Antibody variants against a bacterial bAvd-like domain

The site on this bAvd-like domain-containing protein, from Bacteria candidate phyla, is a mostly helical surface where aromatic and aliphatic side chains lie among lysines. An antibody has to cover the nonpolar groups while leaving each nearby charge either water or a polar partner. The structures and outcomes described here all come from computational prediction, and none has been measured.

Target sequence: MNNLDIPILQKTYELCKLFHQYSEKFPKKDRFTIGQRCENHILILLESVIYASKSAKDNKARLLFEISVKLDTLKILIRLLKEVKTIDLKQYAHLEECVFEIGKMLGGWIKFVH

Starting antibody Fv: VH: EVQLVQSGAEVKKPGSSVKVSCKASGGSLNDFILSWVRQAPGQGLEWMGGIIPALDVTNYAQKFQGRVTITADESTSTAYMELSSLRSEDTAVYYCARAPLEDPVFLDSWGQGTLVTVSS VL: NFMLTQPHSVSESPGKTVTISCTRSSGSIGDYNVYWYQQRPGSAPTTVIYRNTNRFSGVPDRFSGSIDSSSNSASLTISGLKTEDEADYYCQSDGDSDTLIVFGGGTKLTVL

Computed backbone of the complex, before any changes:
Amino acid sequence: MNNLDIPILQKTYELCKLFHQYSEKFPKKDRFTIGQRCENHILILLESVIYASKSAKDNKARLLFEISVKLDTLKILIRLLKEVKTIDLKQYAHLEECVFEIGKMLGGWIKFVH
Amino acid sequence: EVQLVQSGAEVKKPGSSVKVSCKASGGSLNDFILSWVRQAPGQGLEWMGGIIPALDVTNYAQKFQGRVTITADESTSTAYMELSSLRSEDTAVYYCARAPLEDPVFLDSWGQGTLVTVSS
Amino acid sequence: NFMLTQPHSVSESPGKTVTISCTRSSGSIGDYNVYWYQQRPGSAPTTVIYRNTNRFSGVPDRFSGSIDSSSNSASLTISGLKTEDEADYYCQSDGDSDTLIVFGGGTKLTVL
Repeated sequence: MNNLDIPILQKTYELCKLFHQYSEKFPKKDRFTIGQRCENHILILLESVIYASKSAKDNKARLLFEISVKLDTLKILIRLLKEVKTIDLKQYAHLEECVFEIGKMLGGWIKFVH
Repeated sequence: EVQLVQSGAEVKKPGSSVKVSCKASGGSLNDFILSWVRQAPGQGLEWMGGIIPALDVTNYAQKFQGRVTITADESTSTAYMELSSLRSEDTAVYYCARAPLEDPVFLDSWGQGTLVTVSS
Repeated sequence: NFMLTQPHSVSESPGKTVTISCTRSSGSIGDYNVYWYQQRPGSAPTTVIYRNTNRFSGVPDRFSGSIDSSSNSASLTISGLKTEDEADYYCQSDGDSDTLIVFGGGTKLTVL
């Protein structure tokens, strides 16, 4: 993990780990449906950050915008998990905090690349 | 706390190039954005460009496009600014400065400056 | 592109209050952020104010930043002036399209 050396990637990895820990306690019906969908989405987010960091410079702005859309989608999925009570309010707050920190760093990258 | 230490003063002839280094200590280059700002004698501050080392992406001010190259070496925690085709009006103090990832225009820490003198 | 215009110099007596203006030539200043830097002779700039009104760590509370949308300007106000405040002050803001970072021309503050 430390060898990736990218704070947004580090925070996304922490989000993956935190979500995985919470998912161990999901009801079976949620874990293999909406829970799995959300976890897969977080993994895709992690992959997208890595891809953007290694892509050609003229593609980075587009790729970063696509990541911002994925992050907005993730906010909606996490809210859904709270609203159907798969996660409690404390778990929701922790996940939202991670997403917010990722969003701030992503916003800075987008501003600079333009 | 991150500190930025720059290479020493240089005297250059017109038409040549200069490469100024900026070494970061107390943090990884991937943790922030680096900008280069110059100041001619008795003049104001002028932004030249910057780099996000983590993305290997640069942004150059229009005035310097084509003459400036900004790079970073993660293994040595050092960024570089190279200015080519030097003229006497390029005589200035050159600063590196850092910005946090979330606010790329906020230059919150500055190097000590490097005087580059261009004379025949 | 745009310019940030500052007075070339200002002066005031110790203990008094001075205001340094920074006027943006295009775009609404309220849609961007303004930063203020202090530079003493022979030294690198240091941060005074970031994101319009926030004092940087270690900056005394007699320094304040403000925005005036009607004049499309930002201001740095220094109350209780001390001789140590004598320096050059630069405003800086977000660029529009061609340049990410734009500085004002700088203001020399003299404390008489």

Antibody residues are labelled VH or VL and numbered sequentially along each chain, not by an antibody scheme. Residues without a label belong to the target. Each design applies its swaps to the template, meaning the best design so far.

In the starting model, VH I33, VH I52, VH V57, VH N59, VH P104 and VL L100 gather around F112. CDR-H2 also reaches I6, S53, K60, W109 and V113, while CDR-H3 lies across P7, K104, M105, G108 and K111.

1. VH I51F + VH E102F + VL L100W is strongly disfavored by the calculation. In the template, VH I51 grazes F112, VL L100 rests against it, and VH E102 lies along K104. With three aromatic replacements, the antibody has no reliable placement on the target. Crowding near F112 is a plausible cause, but the swaps cannot be judged separately.

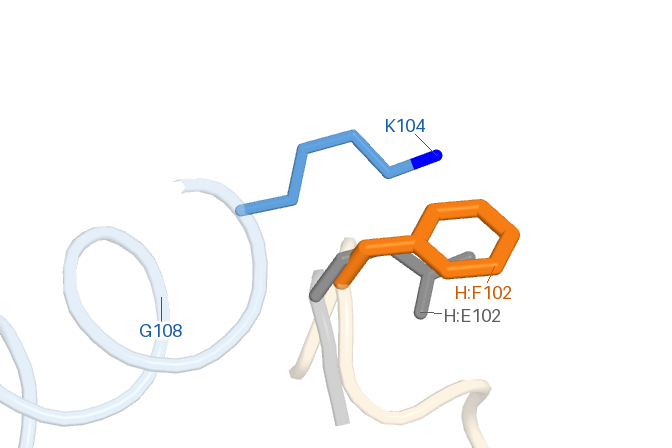
VH E102F is shown with K104 and G108, with the old side chain gray, the new one orange and target residues blue. Each close-up shows one of several predicted models, with close polar atoms joined by dashes; the text counts only contacts that most of the models share.

2. VH L55G + VH L101F is expected to make little difference, so the template stays. Glycine gives up the CDR-H2 leucine's packing against S53, K60 and W109 and its backbone hydrogen bond to K60, and VH I52 loses W109. In CDR-H3, phenylalanine keeps P7 and M105 and adds I8 and W109, while nearby VL L100 picks up K111. The gains may offset the losses.

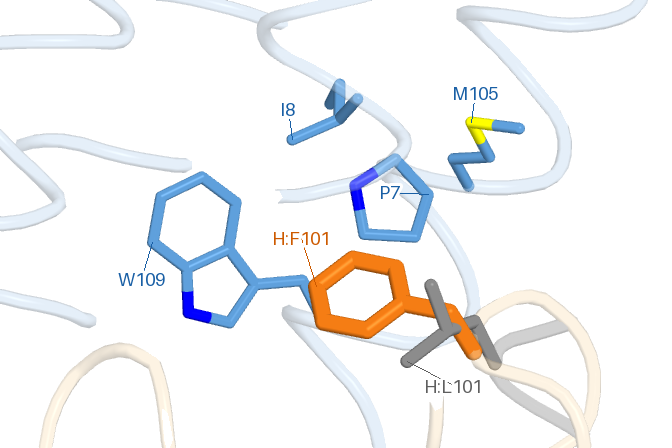
VH L101F is shown with P7, I8, M105 and W109.

3. The calculation heavily disfavors VH I33V + VL D94L + VL L100V. Leucine cannot make the salt bridge that VL D94 in CDR-L3 forms with K111, and both valines shorten side chains that touch F112. No dependable binding geometry emerges. The lost charge pair, thinner packing or both could be responsible.

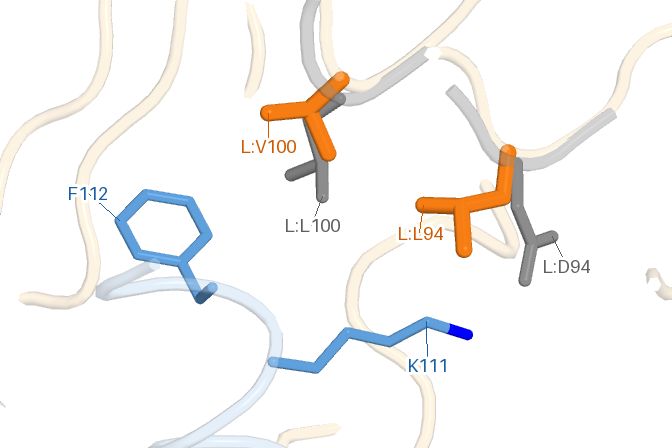
VL D94L and VL L100V are overlaid on the template's pose beside K111 and F112.

4. VH D56E is neither favored nor disfavored by the calculation, and is not kept. The CDR-H2 aspartate only brushes K57 and K60, and the longer glutamate finds no lasting partner, although VH V57 gains contact with K57. Neither acid seems to contribute much from this position.

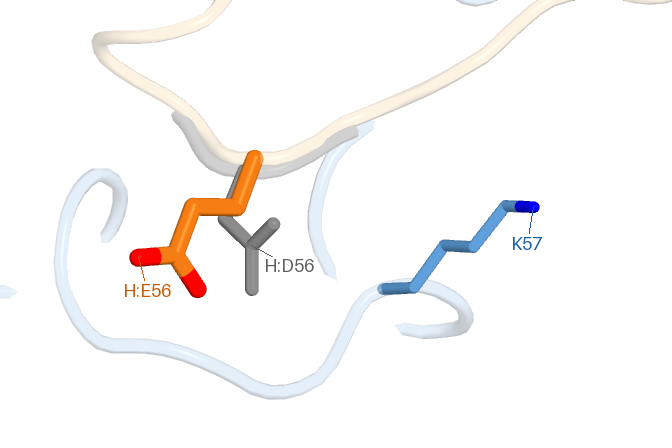
VH D56E is shown with K57.

5. VH N59M is expected to hurt badly. The asparagine in CDR-H2 both lies against F112 and hydrogen bonds to its backbone. Methionine preserves the packing but has no side-chain donor. Since this is the only swap, the lost hydrogen bond is the likely explanation.

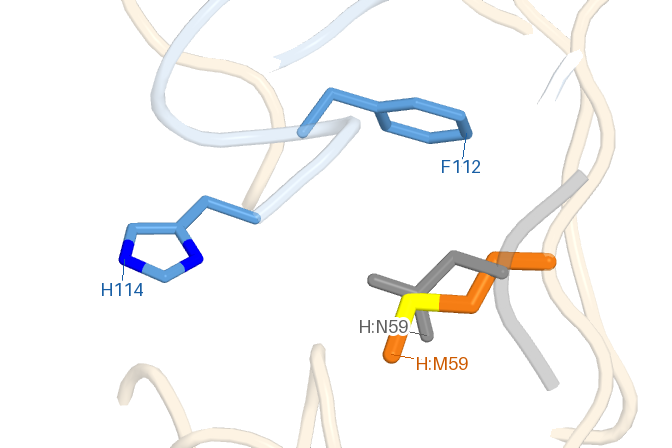
VH N59M is shown with F112 and H114.

6. The calculation favors VH N30Y, and this design becomes the template. The CDR-H1 asparagine hardly reaches D5 and P7, whereas tyrosine settles against D5 and I6. The larger side chain probably helps by covering more of the target's N-terminal stretch.

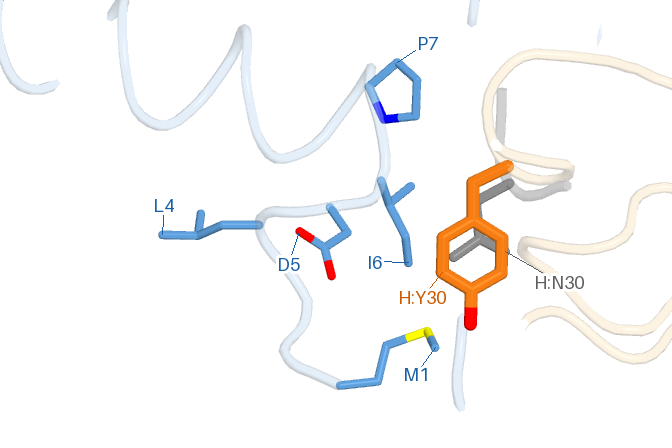
VH N30Y is shown with M1, L4, D5, I6 and P7.

7. VH Y30L + VH L55D is expected to help, and both swaps enter the template. VH L30 holds on to D5 but lets go of I6. VH D55 still touches K60 and W109, and exchanges the leucine's S53 contact and backbone hydrogen bond for a salt bridge with K60 and a hydrogen bond to W109. VH I52 loses its contact with W109. A carboxylate suits both a lysine's charge and an indole NH, which may explain the gain, though neither swap is tested alone.

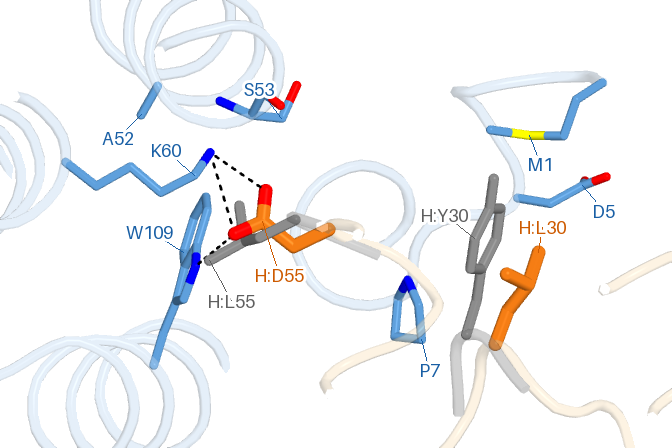
VH L55D and VH Y30L are shown with M1, D5, P7, A52, S53, K60 and W109.

8. With VH G50V + VH D55T, the design is sharply disfavored by the calculation. Threonine removes the charge that pairs with K60, and valine adds a branched side chain where the CDR-H2 glycine just meets F112. The modelled complex is too uncertain to show new contacts, and either swap could be at fault.

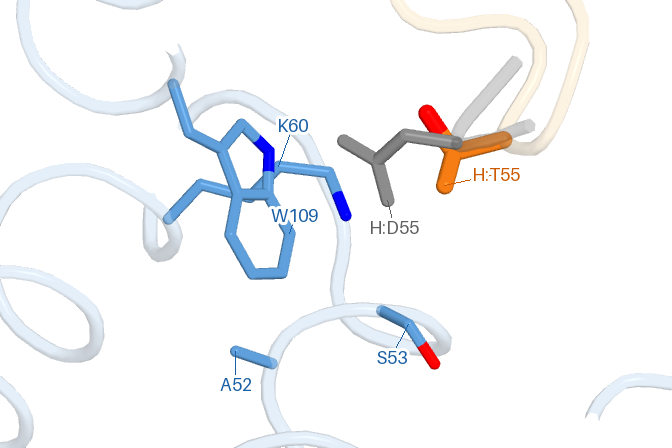
VH D55T is overlaid on the template's pose beside A52, S53, K60 and W109.

9. VH A54I is expected to hurt. Alanine touches I6, and isoleucine extends to W109 as well, which VH I52 also regains. However, VH D55 loses both its hydrogen bond and its packing with W109, and VH V57 comes away from F112. The extra bulk appears to displace more useful contacts within CDR-H2.

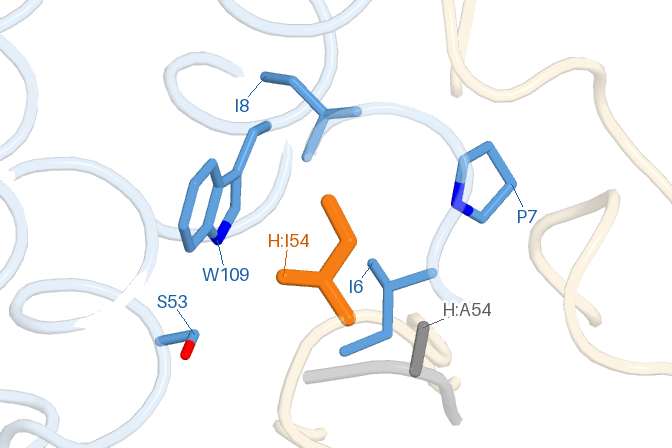
VH A54I is shown with I6, P7, I8, S53 and W109.

10. The calculation disfavors VH G50H by a wide margin. Glycine makes only glancing contact with F112, and with histidine the antibody cannot be placed reliably. There is probably too little room for a ring here. A residue that contributes little contact can still matter for the space it leaves.

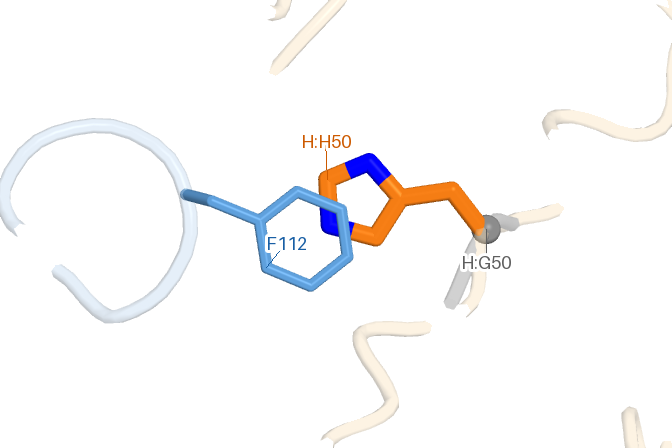
VH G50H is overlaid on the template's pose beside F112.

11. VH N59R is disfavored by the calculation. Arginine still lies against F112, but its hydrogen bond goes to the backbone of K111 instead of F112. Elsewhere, VH E74 comes close to the like charge of D5. Together with the methionine result, this suggests that the position needs a donor with asparagine's short reach.

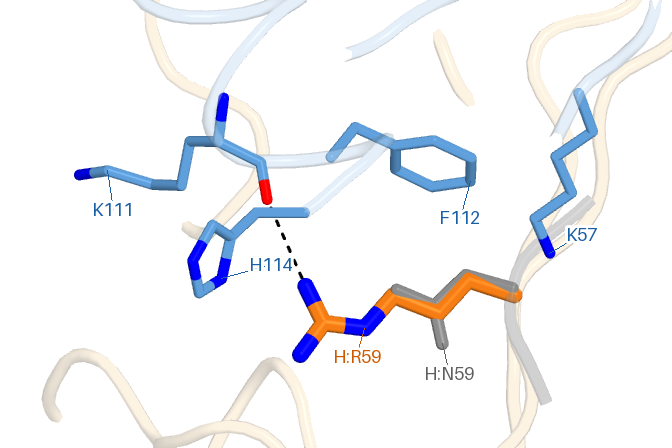
VH N59R is shown with K57, K111, F112 and H114.

12. VH D55F + VH V57D + VH E102D is favored by the calculation and becomes the template. VH F55 gives up the aspartate's polar bonds and nestles against I6, S53 and W109. VH D57 takes over the K60 salt bridge and the W109 hydrogen bond, keeping valine's contact with V113 but not those with K57 and F112. In CDR-H3, VH D102 forms a salt bridge with K104, which glutamate only touches. CDR-H2 seems to benefit from dividing packing and charge pairing between two positions, but each swap's share is unknown.

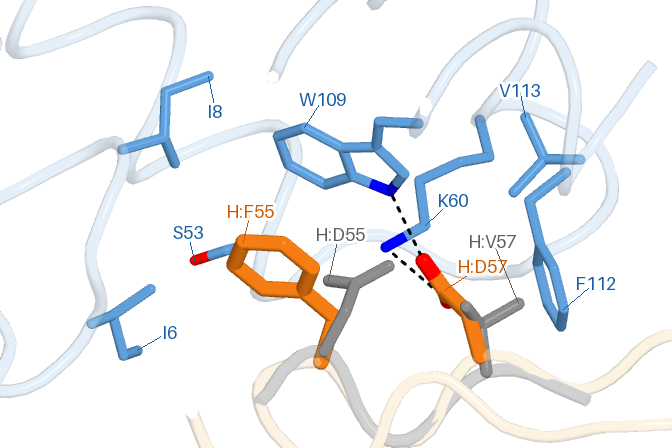
VH V57D and VH D55F are shown with I6, I8, S53, K60, W109, F112 and V113.

13. Together, VH I52W + VH L101F + VL S97L are expected to hurt. Tryptophan keeps W109 and F112 and adds G108, while phenylalanine keeps P7 and M105 and adds I8. VL L97 reaches H114, where serine has no regular partner, and VH D102 gains M105. These added contacts do not explain the poorer outcome.

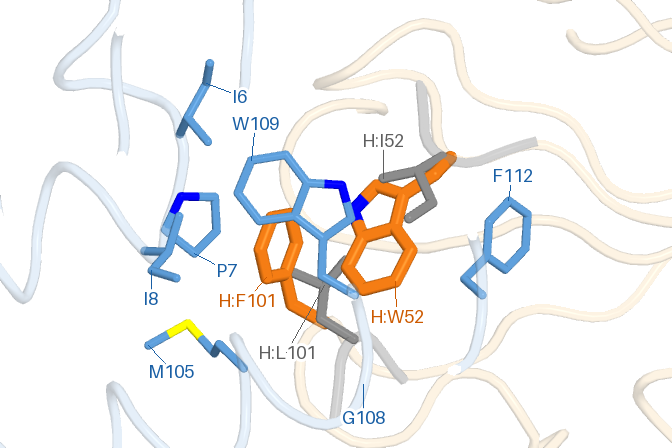
VH L101F and VH I52W are shown with I6, P7, I8, M105, G108, W109 and F112.

14. VH D31H + VH G50V is expected to hurt severely. Histidine turns a faint contact with P7 into packing, and valine does the same at F112. VH D103 also gains a salt bridge with K111. Yet VH I33 and VL L100 both lose F112, and VH D57 loses its hydrogen bond to W109. Valine may push F112 away from its other partners, which fits the other designs at VH 50, although a cost from histidine cannot be excluded.

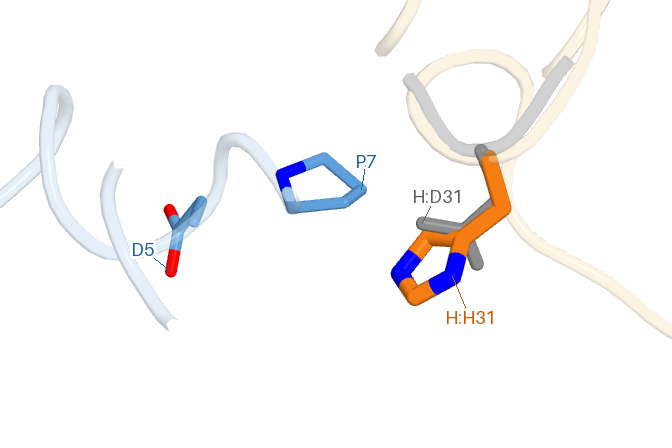
VH D31H is shown with D5 and P7.

Design 12 is the best overall. It differs from the start by VH N30L + VH L55F + VH V57D + VH E102D, is strongly favored over it by the calculation, and has a confidently predicted interface.

Final sequence: VH: EVQLVQSGAEVKKPGSSVKVSCKASGGSLLDFILSWVRQAPGQGLEWMGGIIPAFDDTNYAQKFQGRVTITADESTSTAYMELSSLRSEDTAVYYCARAPLDDPVFLDSWGQGTLVTVSS VL: NFMLTQPHSVSESPGKTVTISCTRSSGSIGDYNVYWYQQRPGSAPTTVIYRNTNRFSGVPDRFSGSIDSSSNSASLTISGLKTEDEADYYCQSDGDSDTLIVFGGGTKLTVL

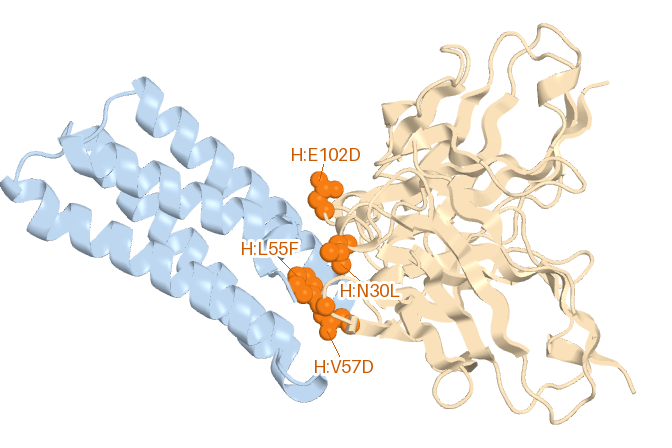
The whole final complex is shown with the target pale blue, the antibody pale orange and the side chains that differ from the start as orange spheres.

The predictions favor a binder that encloses F112 with moderate nonpolar side chains at VH I33, VH I52, VH P104 and VL L100, keeps glycine at VH 50, and bonds to the F112 backbone through asparagine at VH 59. They favor nonpolar cover toward the target's N terminus, with VH L30 on D5, a small VH A54 on I6, VH F55 across I6 and W109, and VH L101 on P7 and M105. In the preferred arrangement, aspartates meet the lysines: VH D57 pairs with K60 while bonding to W109, VH D102 with K104, and VL D94 with K111. Support for those pairs, and for much of the packing, comes from combined swaps and modelled contacts. The changes to avoid are a side chain at VH 50, extra bulk at VH 54, loss of the VH 59 hydrogen bond, and enlarging residues around F112 merely to add contact.